The target is an SRPBCC domain-containing protein from Alphaproteobacteria, or possibly one domain of it. The site is a largely helical surface, with a hydrophobic patch bordered by polar residues and loops.

Target sequence: MADGFQATASRTIAADEALLRAAVTEPSVFAGWAPPGGMEITTANPGKPVNARWLGPEGGRVVFYFTAAGEKTKLAINHERLPDADTCSRMKTAWRAAIDDLRTRLES

Starting nanobody (VHH): QLQLVESGGGLVQAGGSMRLSCAASGTIIIYEMGWHRQAPGKQRELVAKILGISTTYDDSVKGRFTISRDNTKNTVYLQMNSLKVEDTAVYYCAADALTPGEPTYWGQGTQVTVSS

Here is the predicted structure of the unmutated complex.
Amino acid sequence: MADGFQATASRTIAADEALLRAAVTEPSVFAGWAPPGGMEITTANPGKPVNARWLGPEGGRVVFYFTAAGEKTKLAINHERLPDADTCSRMKTAWRAAIDDLRTRLES
Amino acid sequence: QLQLVESGGGLVQAGGSMRLSCAASGTIIIYEMGWHRQAPGKQRELVAKILGISTTYDDSVKGRFTISRDNTKNTVYLQMNSLKVEDTAVYYCAADALTPGEPTYWGQGTQVTVSS
């Protein structure tokens, strides 16, 4: 289902894919950097994006992409199927702030 | 609770080499792992730490010590080369969680004694 609004955010982080993937898939770590709401991972096959159902009131689906950038990794987040433009704008801001916080933790 | 057990310490001649190991009771990928040391009469000090691809070393050990990790064995290593008498200390493994509020976990320590 491709309808609805999409919020996107990305950053290149000085961490390998294994660390970033664990920061997404380990619930206690994820809760410490991500926007509130929680998620249920639906697929997390190695080398593939992580897909999740968003459990927060915003709903929708979240996809995490990992792309090599030399020794660093680009983490990209796409929060799909958001119900309206105001929610999309808020989640875009929230995910951008969350990724910046994660980057600071992992690079310090 | 993550448990850490150091091994590999002992007596070594100055100029020699030694490898310390730290076995963890669970996955270490989400921890910043480190080695600290405490010499007699001194405060415990950071020696080296590793998170992902990022490593940090105390100036006194740069070029001589190498921290590494094997996530499949949940083990962290400290390769110590060109050892000096000043390196004599109890060496402690530490794990700092990425999870907010989780405490730092410490091993019981392993003695390294460097003789001239």

All structures and binding effects here come from computation, not measurement. Numbering runs sequentially along each chain. Every swap is in the nanobody, and each mutant is built from, and compared with, the best design so far.

## Mutant 1

Ile29 in CDR1 rests against target Ala18, Leu19 and Ala22, while Pro100 in CDR3 meets target Gly32. What does Ile29Tyr + Pro100Leu do?

Prediction: A large loss in silico, with no reliable binding pose. Tyrosine may crowd the helix, or leucine may loosen CDR3, but the effects cannot be separated.

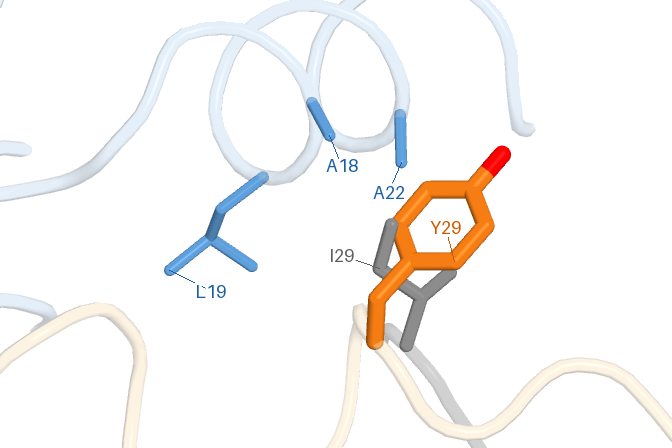
Ile29Tyr beside target Ala18, Leu19 and Ala22, with the old side chain gray, the new one orange and target residues blue. These views use one predicted model apiece and draw its polar contacts as dashes; the text counts only contacts that most of the models share.

## Mutant 2

How does Pro100Glu fare, replacing the ring that lies against target Gly32?

Prediction: The modelled interface deteriorates sharply, and the nanobody's placement becomes uncertain. Glutamate gives up proline's rigidity and adds a charge, which probably suits this close approach to a helix poorly.

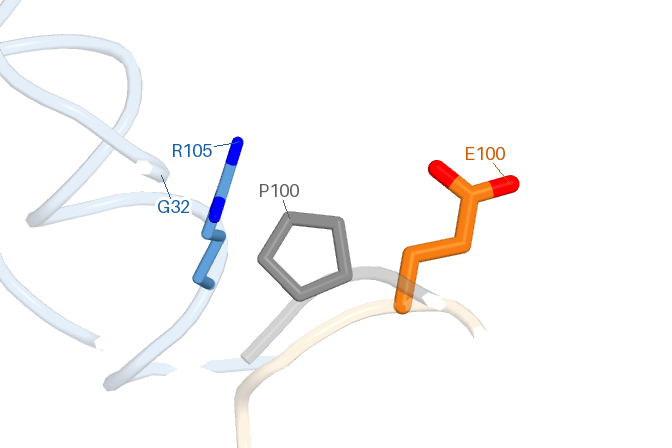
Pro100Glu with target Gly32 and Arg105.

## Mutant 3

Ile53 in CDR2 nestles against target loop residues Ala14, Ala15, Asp16 and Glu71. What follows from Ile53Gly?

Prediction: A large predicted loss. No dependable pose emerges, plausibly because glycine removes the packing side chain and makes CDR2 more flexible.

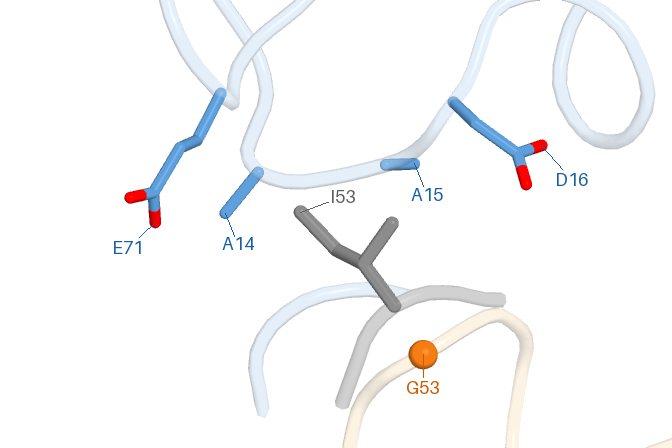
Ile53Gly with target Ala14, Ala15, Asp16 and Glu71.

## Mutant 4

Leu51 in CDR2 makes hydrophobic contact with target Leu19 and Leu106. What is the effect of Leu51Pro?

Prediction: The mutant badly underperforms in silico and cannot be placed with confidence. Proline likely falls short of the target leucines and may distort the CDR2 backbone.

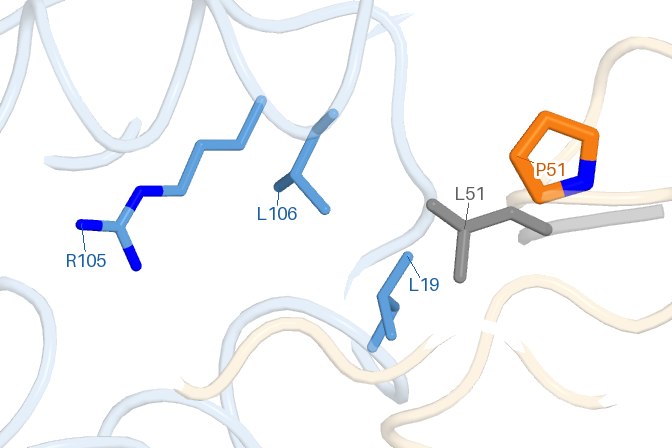
Leu51Pro with target Leu19, Arg105 and Leu106.

## Mutant 5

Gly52 in CDR2 only grazes target Asp16 and Leu19. What happens with Gly52Ser?

Prediction: The modelled interface improves. Ser52 sits against target Ala15 and Leu19 and hydrogen-bonds to both the backbone and side chain of Asp16. Its small hydroxyl group appears to satisfy polar partners without crowding them. This swap is carried forward.

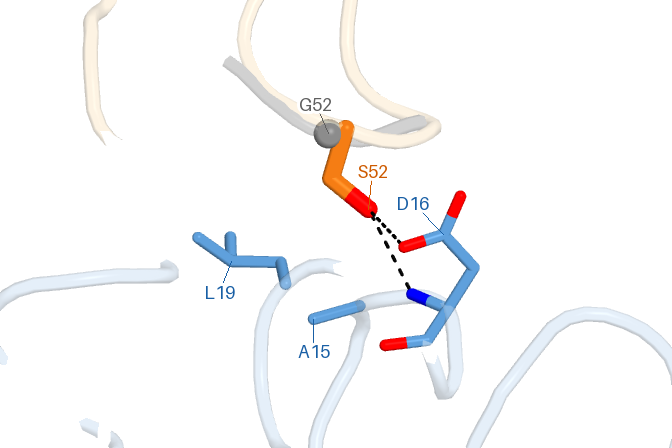
Gly52Ser with target Ala15, Asp16 and Leu19.

## Mutant 6

With Ser52 in place, Ile53 still contacts target Ala14, Ala15, Asp16 and Glu71. How does Ile53Leu compare?

Prediction: It underperforms in silico. Of those target partners, Leu53 keeps only Ala15. The two side chains are equal in size but branch differently, so shape seems to matter beyond hydrophobicity.

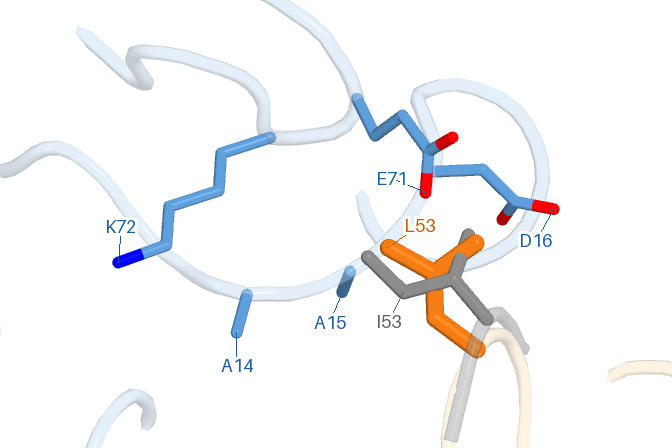
Ile53Leu with target Ala14, Ala15, Asp16, Glu71 and Lys72.

## Mutant 7

In the best design so far, Leu51 touches target Leu19 and Leu106, and Leu98 in CDR3 also meets Leu106. What does Leu51Ile + Leu98Phe bring?

Prediction: A steep predicted loss, leaving no trustworthy pose. Both swaps stay hydrophobic, so altered branching or added bulk may spoil the fit around target Leu106. Either could be responsible.

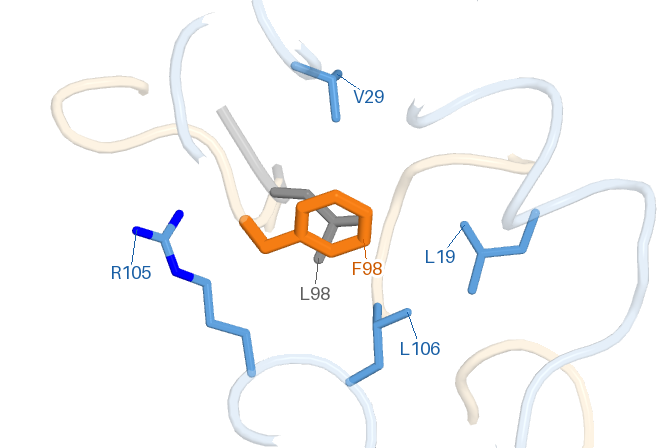
Leu98Phe with target Leu19, Val29, Arg105 and Leu106.

## Mutant 8

What if Ile53Val trims one carbon from the side chain lying against target Ala14, Ala15, Asp16 and Glu71?

Prediction: The modelled interface deteriorates. Val53 merely brushes the same residues. Valine branches as isoleucine does, but apparently lacks the reach to pack against these loops.

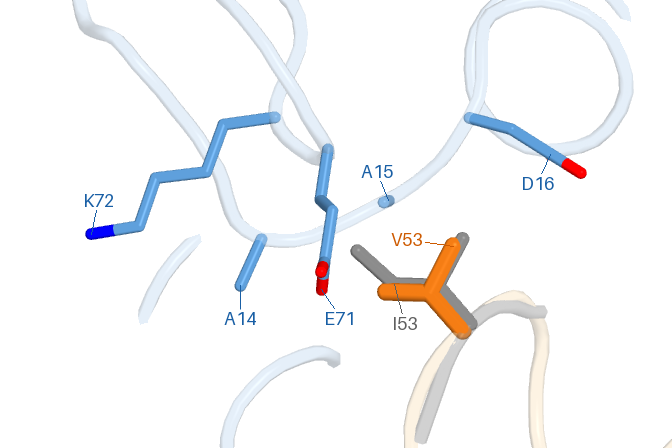
Ile53Val with target Ala14, Ala15, Asp16, Glu71 and Lys72.

## Mutant 9

Leu51 and Leu98 share target Leu106 as a partner, and Leu51 also reaches target Leu19. How does Leu51Met + Leu98Gln perform?

Prediction: It underperforms by a wide margin in silico, and its binding geometry is unresolved. Methionine's flexibility, glutamine's polarity on a nonpolar patch, or both could account for this.

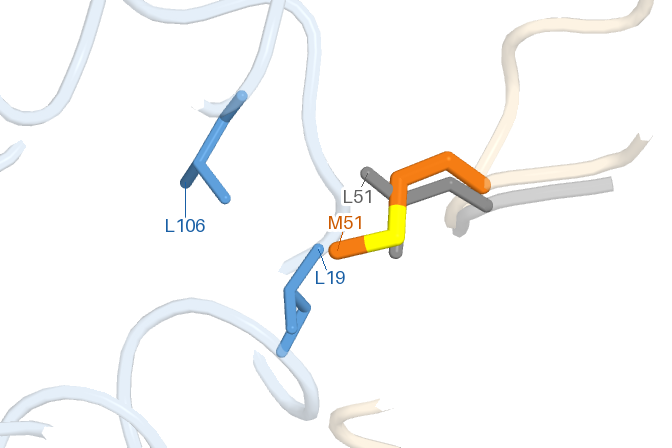
Leu51Met with target Leu19 and Leu106.

## Mutant 10

Ser54 in CDR2 scarcely reaches target Ala14, while Thr99 in CDR3 touches and hydrogen-bonds to target Ser28. What comes of Ser54Ile + Thr99Ser?

Prediction: A predicted gain. Ile54 lies against target Glu107, and Ser99 keeps both interactions with target Ser28. Elsewhere, nanobody Ile29, Ile30 and Leu98 pick up packing with target Ala18, Glu26 and Val29, respectively. The whole interface may settle more snugly, though neither swap can be credited alone. Both are carried forward alongside Ser52.

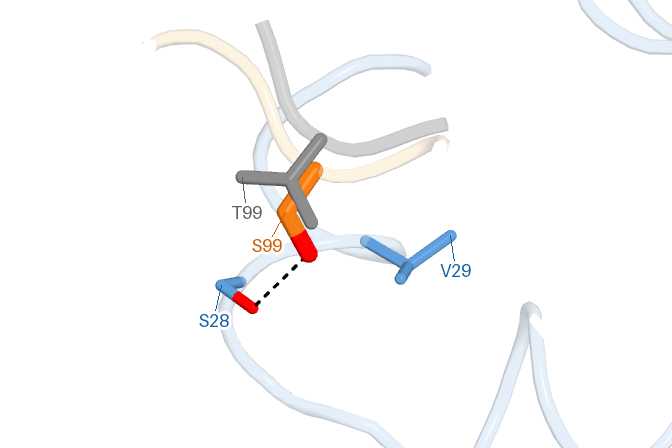
Thr99Ser with target Ser28 and Val29.

## Mutant 11

Ile54 now leans on target Glu107. What does Ile54Trp change?

Prediction: The modelled interface deteriorates greatly. Trp54 instead contacts target Ala14 and hydrogen-bonds to its backbone. Meanwhile, Leu51 loses target Leu106, and Ile53 loses target Ala14 and Ala15. The bulky ring seems to dislodge its neighbours, costing more than the new bond returns.

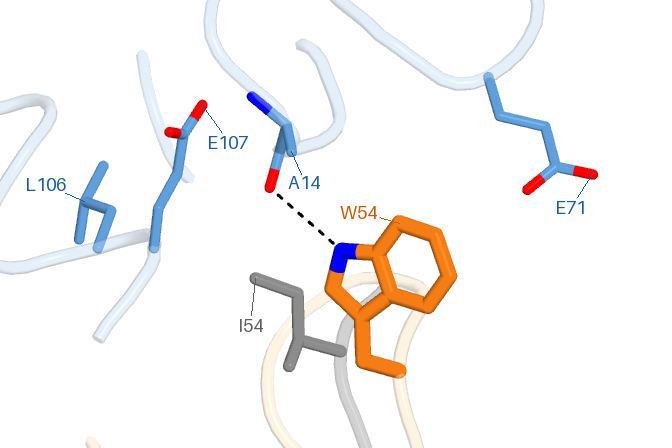
Ile54Trp with target Ala14, Glu71, Leu106 and Glu107.

## Mutant 12

Ile53 currently meets target Ala14, Ala15 and Glu71, and Leu98 spans target Val29 and Leu106. Where does Ile53Trp + Leu98Tyr lead?

Prediction: To a large predicted loss, without a credible pose. One or both aromatic rings are probably too big for spaces that accommodate aliphatic side chains.

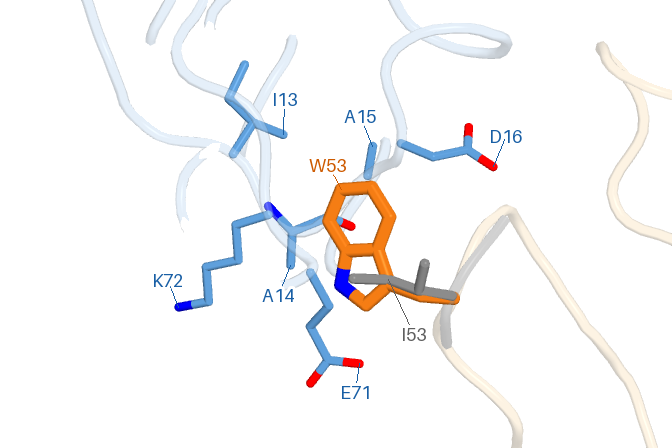
Ile53Trp laid onto the earlier design's pose, with target Ile13, Ala14, Ala15, Asp16, Glu71 and Lys72.

## Mutant 13

What happens when Leu98Met alone replaces the side chain touching target Val29 and Leu106?

Prediction: The mutant heavily underperforms in silico. Met98 keeps target Val29 and forms a backbone hydrogen bond to target Arg105, but loses Leu106. This suggests that leucine's branched packing is worth more than the added bond.

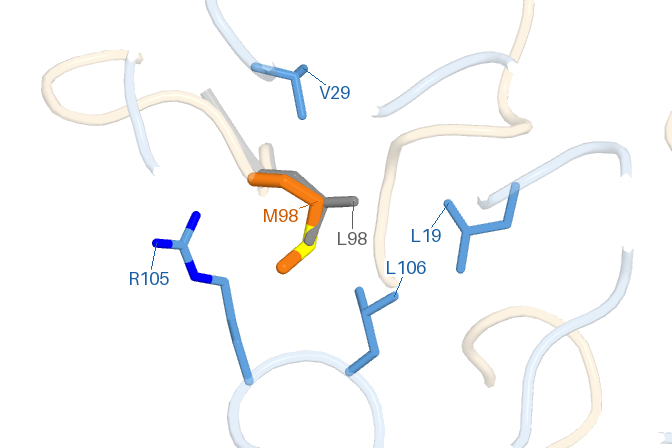
Leu98Met with target Leu19, Val29, Arg105 and Leu106.

## Mutant 14

Ser52 hydrogen-bonds to target Asp16 and touches Ala15 and Leu19, while Ile53 contacts target Ala14, Ala15 and Glu71. How does Ser52Arg + Ile53Val fare?

Prediction: The predicted loss is severe, and no pose is well supported. Valine alone gives a milder loss in an earlier background, so arginine probably adds harm by overfilling serine's place and disrupting its hydrogen bonds.

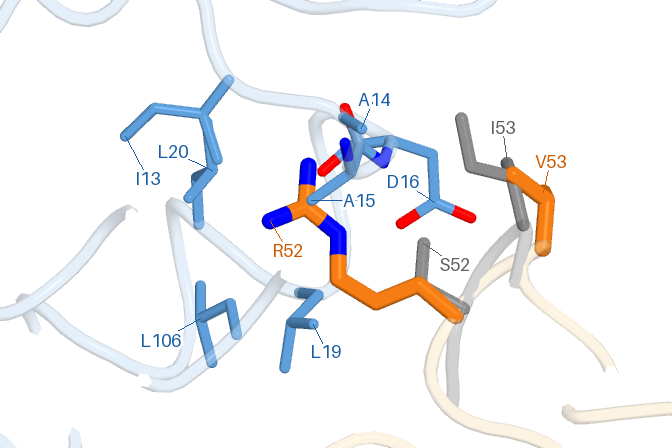
Ser52Arg + Ile53Val laid onto the earlier design's pose, with target Ile13, Ala14, Ala15, Asp16, Leu19, Leu20 and Leu106.

## Mutant 15

In CDR1, Ile29 covers target Ala18 and Leu19, and Ile30 covers target Ala22, Glu26 and Val29. What results from Ile29Lys + Ile30Met?

Prediction: The modelled interface deteriorates drastically, leaving the orientation in doubt. Lysine may put charge on a nonpolar surface, and methionine may fit less snugly, but their shares are unknown.

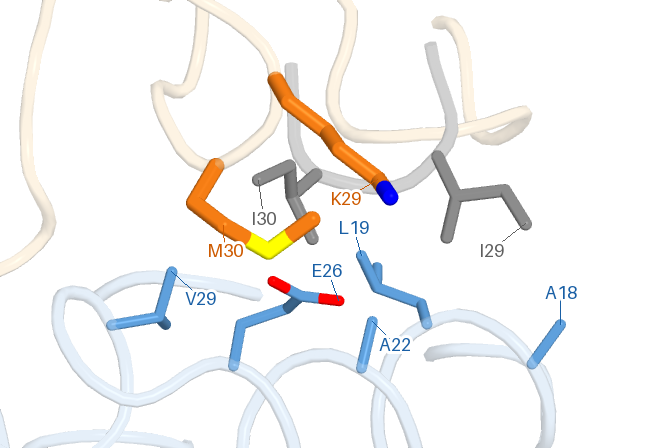
Ile29Lys + Ile30Met with target Ala18, Leu19, Ala22, Glu26 and Val29.

## Mutant 16

Ile54 contacts target Glu107, and Pro100 contacts target Gly32. What is the effect of Ile54Asn + Pro100Tyr?

Prediction: A predicted loss. Asn54 hydrogen-bonds to the backbone of target Ala14, while Tyr100 finds no lasting partner. The new bond likely fails to offset lost packing, though neither swap is isolated.

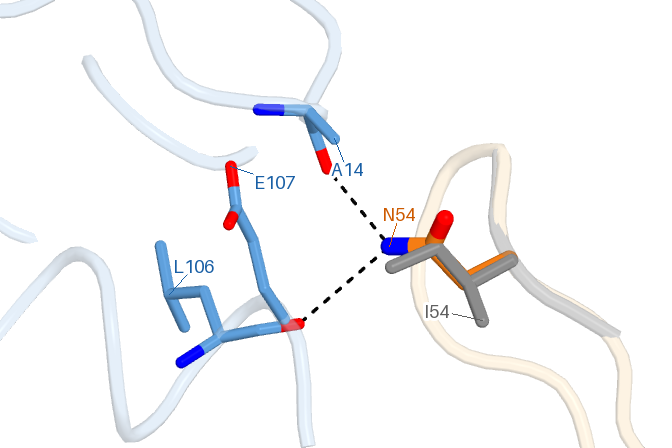
Ile54Asn with target Ala14, Leu106 and Glu107.

## What this target wants

The overall best is Mutant 10, which carries Gly52Ser + Ser54Ile + Thr99Ser. It far outperforms the start in silico and has a confidently modelled interface.

Final sequence: QLQLVESGGGLVQAGGSMRLSCAASGTIIIYEMGWHRQAPGKQRELVAKILSIITTYDDSVKGRFTISRDNTKNTVYLQMNSLKVEDTAVYYCAADALSPGEPTYWGQGTQVTVSS

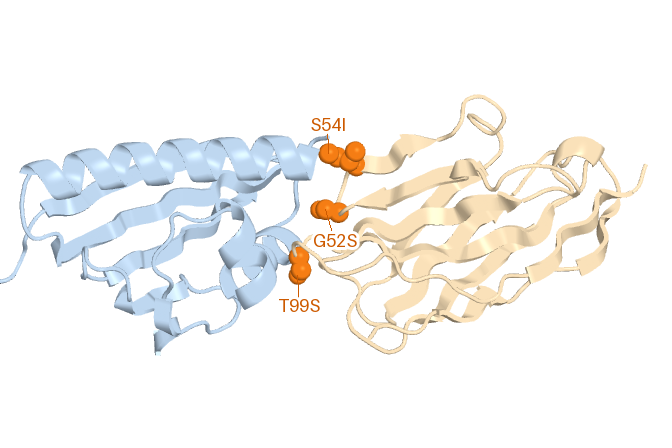
The whole final complex, with the target pale blue, the nanobody pale orange and the side chains from Gly52Ser + Ser54Ile + Thr99Ser as orange spheres.

The predictions favor branched aliphatic side chains over the target's helices. Nanobody Ile29, Ile30, Leu51 and Leu98 together cover target Ala18, Leu19, Ala22, Val29 and Leu106. Even methionine is a poor substitute at position 98, while the evidence for CDR1 rests on paired swaps.

Beside the target's loops, they favor a small hydrogen-bonding serine at nanobody position 52, facing target Asp16, and isoleucine at 53, which beats glycine, valine and leucine. At the edges, nanobody Ile54 and Ser99 are favored as a pair, meeting target Glu107 and Ser28, with Pro100 retained against target Gly32.

The predictions argue against proline at nanobody position 51 and glutamate at 100 and, largely from paired swaps, against aromatic bulk or new charge at the other contacts tested. An extra hydrogen bond is not expected to help when it comes at the cost of close hydrophobic packing.